# Designing an antibody against a FeoA domain protein

The target was a FeoA domain protein from Eubacterium.

Target sequence: MKKLPLSCVPIGAVGFVDCVADISSKKRLVEMGFTKKARVIPLHISPGGDPVAYFVKGVVIAVRHEDAENILVTIGEE

Starting antibody Fv, numbered sequentially along each chain: VH: EVQLVESGGGLVQPGGSLRLSCAASGFTVRSYGMHWVRQAPGKGLEWVGWIVADIGYTNYADSVKGRFTISADTSKNTAYLQMNSLRAEDTAVYYCARLLVSEDYSGYRNNHFQYWGQGTLVTVSS VL: DIQMTQSPSSLSASVGDRVTITCRASQDIGKMLAWYQQKPGKAPKLLIYSASIKQSGVPSRFSGSGSGTDFTLTISSLQPEDFATYYCQQGLSPNTTFGQGTKVEIK

The two are predicted to dock like this:
């Protein structure tokens, strides 16, 4: 099973959160909905290349690269 | 291995409708965005639109918005392109495509198409 | 939309020649640039992604370079099987765009 940073998931691919790295922003990212097994889908990139909009827990939220790279996911499996 | 097979192309009159299919194998269409790209005879490649089948999210090129609809049937592992109000300029080979899953963890996304079907020809002519 | 402009539109070269094709984006796309090869009657084939990374199975004579707005595909020693049309593509968004293509003909 391949694990990768959320920042590397192709736009439109379905990822499932494995964990959030143990960093100072971890609590905030978990509160935003990045919890184990949560389905996360990158949908589109802002015109400047960052942030990226993600579908998670039924809403679309913008997440910057520096946060997304600390969220590990697997593609296509729960 | 990953394969995409388009079907449903043919000759149709202006104003008509046609439904194309993209049968996928080697992966599930629910897990990846599915794209349609077309190429008019003697011309370059033009992106048509895409679907995220898991949530039904779609987007389209301005040239086809309102006339074309992309859908998917995850139980058949198939994406569809419904084309309505067809015009002569819609004449093209239609490809379905799936994005590359890169081994590169540099932090950049690659919205680049690694997998393509063989294409199906749609001719819109009187 | 991000416009992708290729140069030249076509070229003729001999087997063994070094061939260079350029692509310019209308805005900064970082390294989110791919190159495709397309032979008549076939689907495009991905050659290069992320501006410079060769796809598996692509011969070593193909290389890509550039970032930002200016990108180059180079074929270091042209072979008869390289007769094809080459396209660049910006991968910044799913609403992607392609260059108009460069037809490479073998003399």
């Amino acid at each position: 099973m391949k694990k990768l940073p959320l920042s590397c998931v192709p736009i439109g691919a379905v990822g499932f959160v494995d964990c959030v790295a143990d960093i100072s922003s971890k609590k905030r990212l978990v509160e935003m909905g990045f919890t184990k097994k949560a389905r996360v889908i990158p949908l589109h990139i802002s015109p400047g290349g960052d942030p990226v909009a993600y579908f998670v827990k039924g809403v679309v939220i913008a997440v910057r690269h520096e946060d997304a790279e600390n969220i590990l996911v697997t593609i296509g499996e729960e | 291995e990953v394969q995409l097979v388009e079907s449903g192309g043919g000759l149709v009159q202006p104003g008509g409708s046609l439904r194309l299919s993209c049968a996928a194998s080697g992966f599930t269409v629910r897990s990846y965005g599915m794209h349609w790209v077309r190429q008019a005879p003697g011309k370059g490649l033009e992106w048509v639109g895409w679907i995220v089948a898991d949530i039904g999210y779609t987007n389209y090129a301005d040239s086809v918005k309102g006339r074309f609809t992309i859908s998917a049937d995850t139980s058949k592992n198939t994406a569809y392109l419904q084309m309505n109000s067809l015009r002569a300029e819609d004449t093209a080979v239609y490809y379905c495509a799936r994005l590359l899953v890169s081994e590169d963890y540099s932090g950049y996304r690659n919205n680049h198409f690694q997998y393509w079907g063989q294409g199906t020809l749609v001719t819109v002519s009187s | 939309d991000i416009q992708m402009t290729q140069s030249p539109s076509s070229l003729s070269a001999s087997v063994g020649d070094r061939v260079t094709i350029t692509c310019r984006a209308s805005q900064d796309i970082g390294k989110m640039l791919a190159w495709y090869q397309q032979k008549p009657g076939k689907a495009p084939k991905l050659l290069i992604y992320s501006a410079s990374i060769k796809q598996s199975g692509v011969p070593s004579r193909f290389s890509g370079s550039g970032s930002g707005t200016d990108f180059t595909l180079t074929i270091s020693s042209l072979q008869p099987e390289d007769f094809a049309t080459y396209y660049c593509q910006q991968g910044l968004s799913p609403n992607t765009t392609f260059g108009q293509g460069t037809k490479v003909e073998i003399k």

All structures and outcomes here were computed rather than measured, with each effect judged by comparing predicted interfaces.

## CDR-H1 and CDR-H2 near target G12 and R39

The first candidate, VH G33N + D54N, was flagged for a large drop in predicted affinity against the starting design, which served as the reference. In CDR-H1, G33 had made a backbone-to-backbone hydrogen bond with target G12. Asparagine instead pressed against G12 and bonded to the backbone of target I11. In CDR-H2, D54N reduced a salt bridge with target R39 to a neutral hydrogen bond, while keeping contact with target V14 and reaching I41. Either replacement could have been costly.

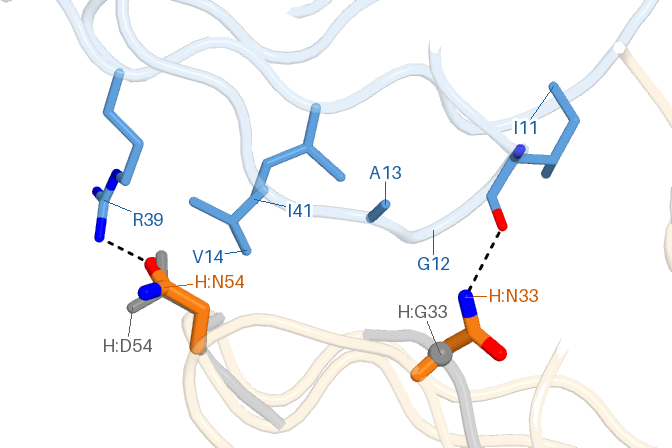
VH G33N + D54N near target I11, G12, V14 and R39, with old side chains in gray, new ones in orange and target residues in blue. Only one of the repeated predictions is pictured each time, with dashes for its possible hydrogen bonds; the text goes by what most predictions agree on, which may be fewer bonds.

For VH R30G, predicted affinity declined from the reference. This CDR-H1 arginine sat near target R39, so removing it might have relieved repulsion between like charges. Glycine only grazed target V14, however, and its flexibility may have loosened the loop.

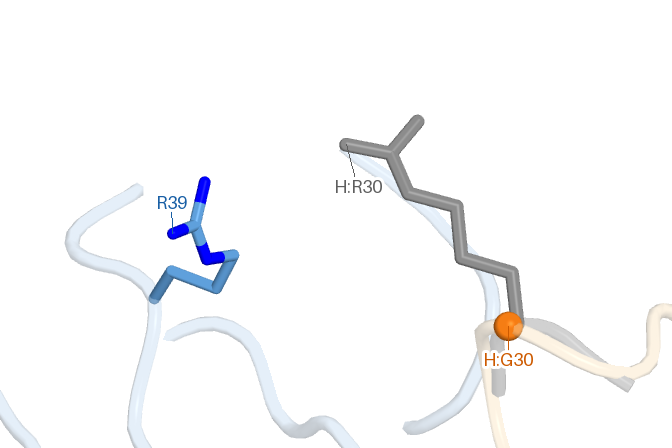
VH R30G beside target R39.

## The CDR-H3 loop and VH position 33

With VH E103T, the modelled complex held together about as well as before. The CDR-H3 glutamate had formed a salt bridge with target K2, which the shorter, neutral threonine merely brushed. That charge pair apparently contributed little, and the reference stayed unchanged.

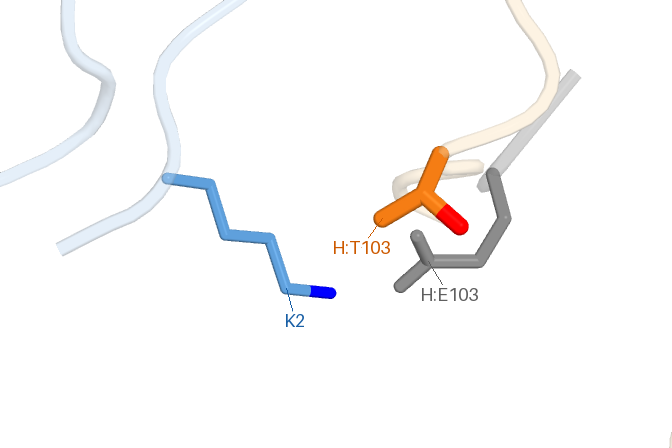
VH E103T beside target K2.

VH G33N alone gave a far worse predicted binder. Again, the backbone bond to target G12 gave way to contact with that residue and a bond to the backbone of target I11. This replacement was enough to produce a large loss without D54N. Glycine probably lets the two backbones approach more closely than a side chain allows.

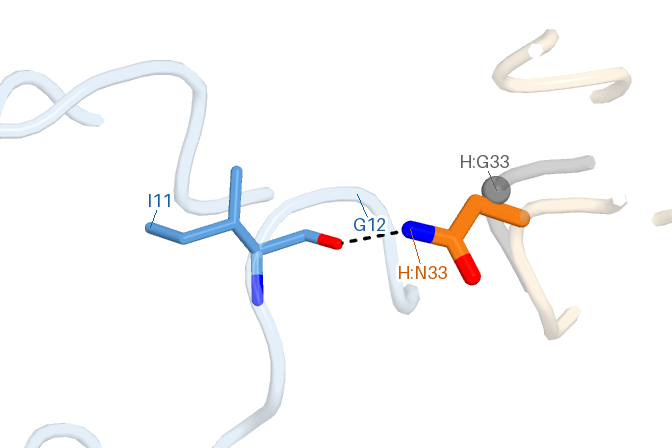
VH G33N with target I11 and G12.

The candidate carrying VH Y108R was predicted to bind more tightly, and it became the reference. The CDR-H3 tyrosine had no consistent target contact, whereas the long, flexible arginine just reached target H65. Elsewhere, VH Y32 gained contact with target A13 and VH D54 with target I41, while VH V52 lost target G12. So light a touch hardly explains the gain, which may have involved a small shift in how the antibody sat.

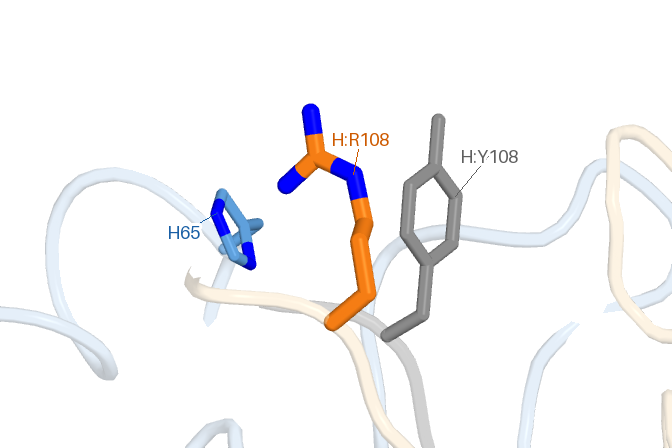
VH Y108R near target H65.

VH G33D sent predicted affinity sharply down from the new reference. Aspartate lay against target G12 without making the backbone hydrogen bond, and VH V52 regained its contact there. Neutral and charged side chains had now both displaced the same bond, suggesting a shortage of space.

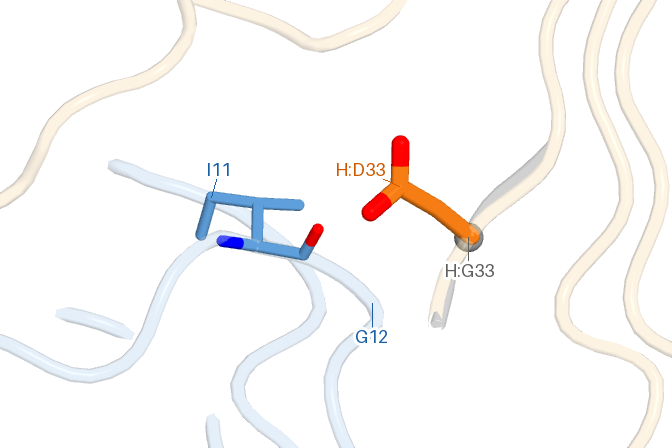
VH G33D with target I11 and G12.

For VH Y105W, expected affinity showed no real departure from the reference, which was retained. The CDR-H3 tyrosine rested on target L4, P5 and C8, and tryptophan kept those contacts while adding K3. This patch near the target's N-terminus seemed to accept a larger ring without rewarding it.

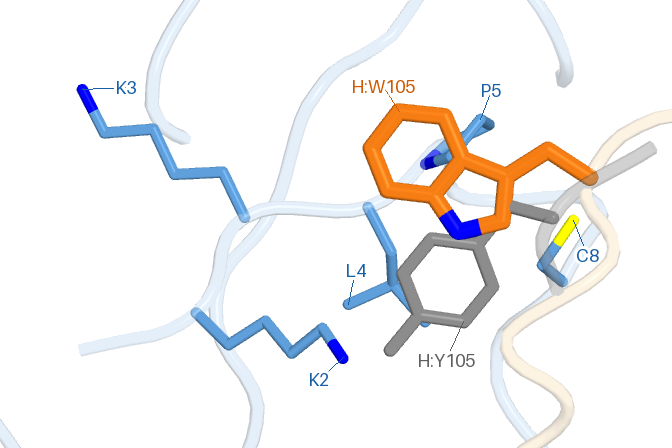
VH Y105W alongside target K2, K3, L4, P5 and C8.

## CDR-H3 and the surrounding heavy-chain contacts

Owing to VH Y32T + L100F, the modelled complex weakened. In CDR-H1, Y32 had covered target A13 and I75, but the smaller threonine only skimmed G12 and A13. In CDR-H3, phenylalanine at 100 touched target P10 as lightly as leucine had. New hydrogen bonds from VH S102 to target K2 and VH N111 to target I11 did not compensate. Losing the tyrosine's broad surface is a plausible cause, though neither replacement was tested alone.

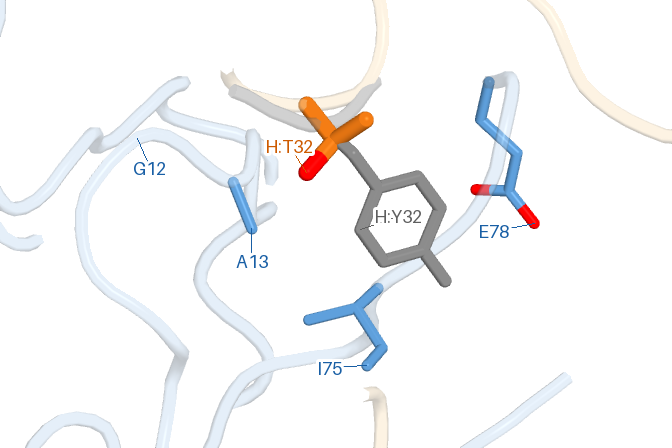
VH Y32T with target G12, A13, I75 and E78.

VH V52M + R109F made a much poorer binder in the prediction. Methionine in CDR-H2 kept valine's contact with target I41 and added G12. The change in CDR-H3 was more extensive. R109 had hydrogen-bonded to target Y54 and the backbone of L6, S7 and V9, while lying against I11 and P42. Phenylalanine, whose ring has no comparable donors, contacted only target I45, and VH Y105 also let go of target L4 and C8. The lost arginine network was the likelier cause, although V52M could have contributed.

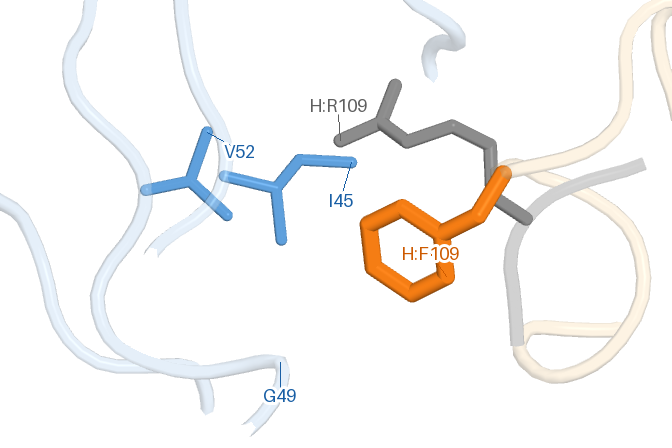
VH R109F with target I45, G49 and V52, with the old binder laid onto the new pose.

With VH R30Q, the antibody was expected to bind much like the reference, which stayed in place. Glutamine removed the like-charge pairing and lightly touched target V14 and R39, while VL M32 and L92 picked up target I45. Since glycine had fared worse here, a long polar side chain may matter more than its charge.

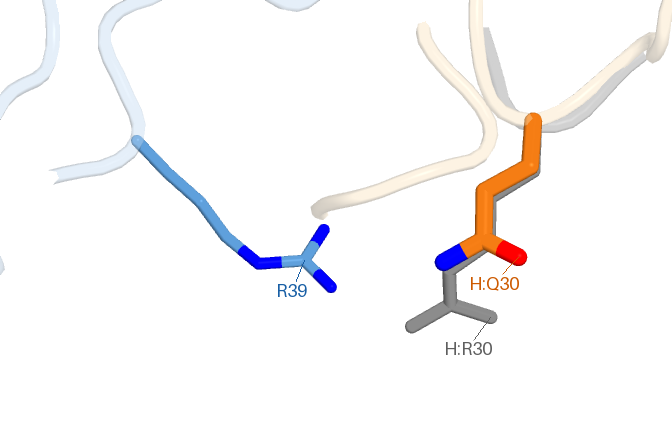
VH R30Q beside target R39.

VH S31L + R109P registered a fall in predicted affinity. In CDR-H1, leucine preserved serine's backbone bond with target V14 and added nonpolar contact with V14, G76 and E77. Proline at 109 still touched target S7 and I11 but made none of arginine's hydrogen bonds, having neither a polar side chain nor a backbone NH. VH Y32 and V101 also lost contacts. Any benefit from leucine could not be separated from these losses.

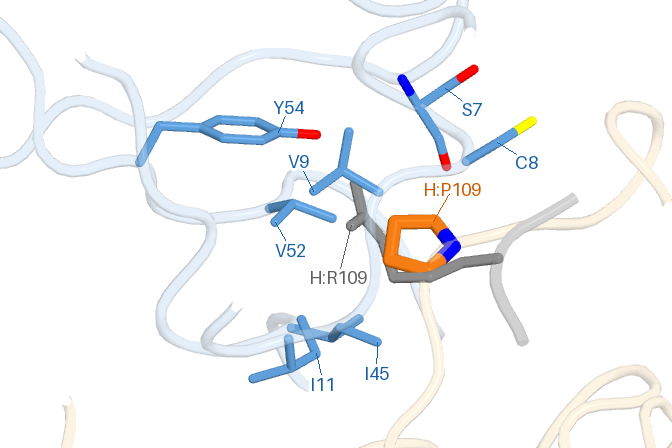
VH R109P among target S7, C8, V9, I11, I45, V52 and Y54.

For VH Y105L + R109T, computed affinity slipped below the reference. Leucine only grazed target P5 and C8, where tyrosine had made fuller contact. Threonine bonded to the backbone of target S7 and V9 and touched a nonpolar patch including P10, I11 and P42, but the bonds to L6 and Y54 disappeared. Both the smaller surface at 105 and the shorter reach at 109 may have counted.

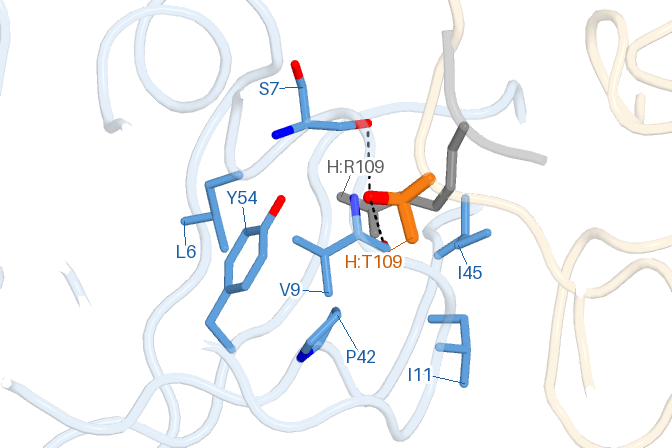
VH R109T among target L6, S7, V9, I11, P42, I45 and Y54.

## CDR-H3 and the light-chain loops

With VH N110S + VL N95P, the modelled complex strengthened, and both replacements joined Y108R in the reference. Neither position, in CDR-H3 and CDR-L3 respectively, contacted the target consistently before or after. Neighboring VH R109 gained contact with target C8 and now bonded to S7 through its own backbone, while VH D54 lost target I41. Proline may have stiffened CDR-L3, or serine may have helped CDR-H3 settle, but the contacts could not show which mattered.

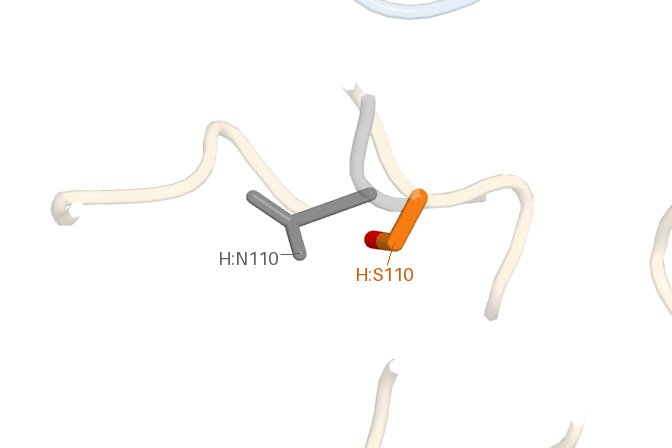
VH N110S, with no target residue close enough to be drawn.

VH R109T + VL G30Y yielded a far weaker predicted binder. In CDR-L1, glycine had made no lasting contact, whereas tyrosine bonded to the backbone of target P47 and G48 and lay against G48 and G49. Threonine at VH 109 again bonded to target S7 and V9 but lost L6 and Y54, and this time P42 as well. The added light-chain contacts came with no net benefit.

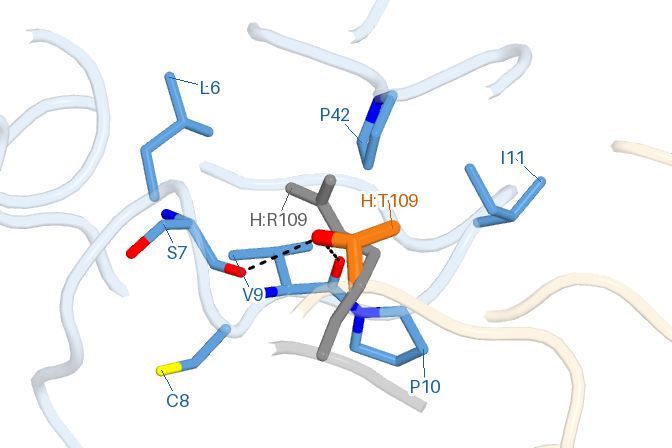
VH R109T among target L6, S7, C8, V9, P10, I11 and P42.

The candidate with VH R109T + VL M32R was predicted to bind much more loosely. In CDR-L1, methionine had only brushed target I45, while arginine rested on I45 and G49 and bonded to the G49 backbone. Threonine once more lacked the bonds to target L6 and Y54. Every candidate that replaced VH R109 had lost ground, which points to its importance, although each carried a second replacement.

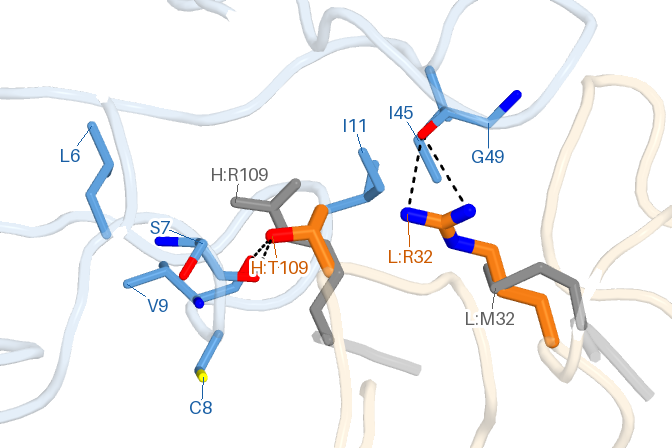
VH R109T + VL M32R with target L6, S7, C8, V9, I11, I45 and G49.

## What this target wants from a binder

The best design combined VH Y108R + N110S with VL N95P. Its predicted binding was far better than that of the starting antibody, and its interface was modelled with confidence.

Final sequence: VH: EVQLVESGGGLVQPGGSLRLSCAASGFTVRSYGMHWVRQAPGKGLEWVGWIVADIGYTNYADSVKGRFTISADTSKNTAYLQMNSLRAEDTAVYYCARLLVSEDYSGRRSNHFQYWGQGTLVTVSS VL: DIQMTQSPSSLSASVGDRVTITCRASQDIGKMLAWYQQKPGKAPKLLIYSASIKQSGVPSRFSGSGSGTDFTLTISSLQPEDFATYYCQQGLSPPTTFGQGTKVEIK

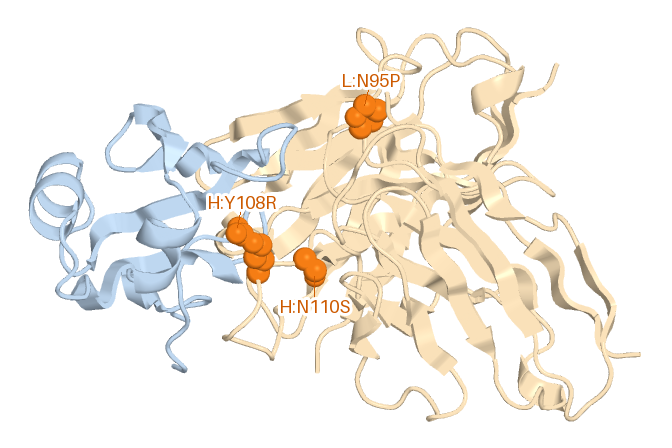
The final complex, with the target in pale blue, the binder in pale orange and side chains that differ from the start as orange spheres.

The predictions favor an interface carried by the heavy chain. Glycine at VH 33 allows a backbone bond with target G12, next to the one between VH S31 and target V14. Arginine at VH 109 appears to supply the reach and hydrogen-bond donors to engage both the target's L6–V9 backbone and Y54.

Around these, the modelled interface uses aromatic and aliphatic side chains: VH Y32 on target A13 and I75, VH W50 and L99 on target I11, VH L99 and V101 on target P10, and VH V52 and I55 on target I41. VH D54 offers a negative charge to target R39, though its value was never isolated.

The predictions also favor arginine at VH 108, near target H65, and the pairing of VH S110 with VL P95. They tolerate glutamine at VH 30, threonine at VH 103 and tryptophan at VH 105. They argue against asparagine or aspartate at VH 33 and glycine at VH 30 and, less directly, against shrinking VH Y32 or giving up VH R109 for extra contacts elsewhere.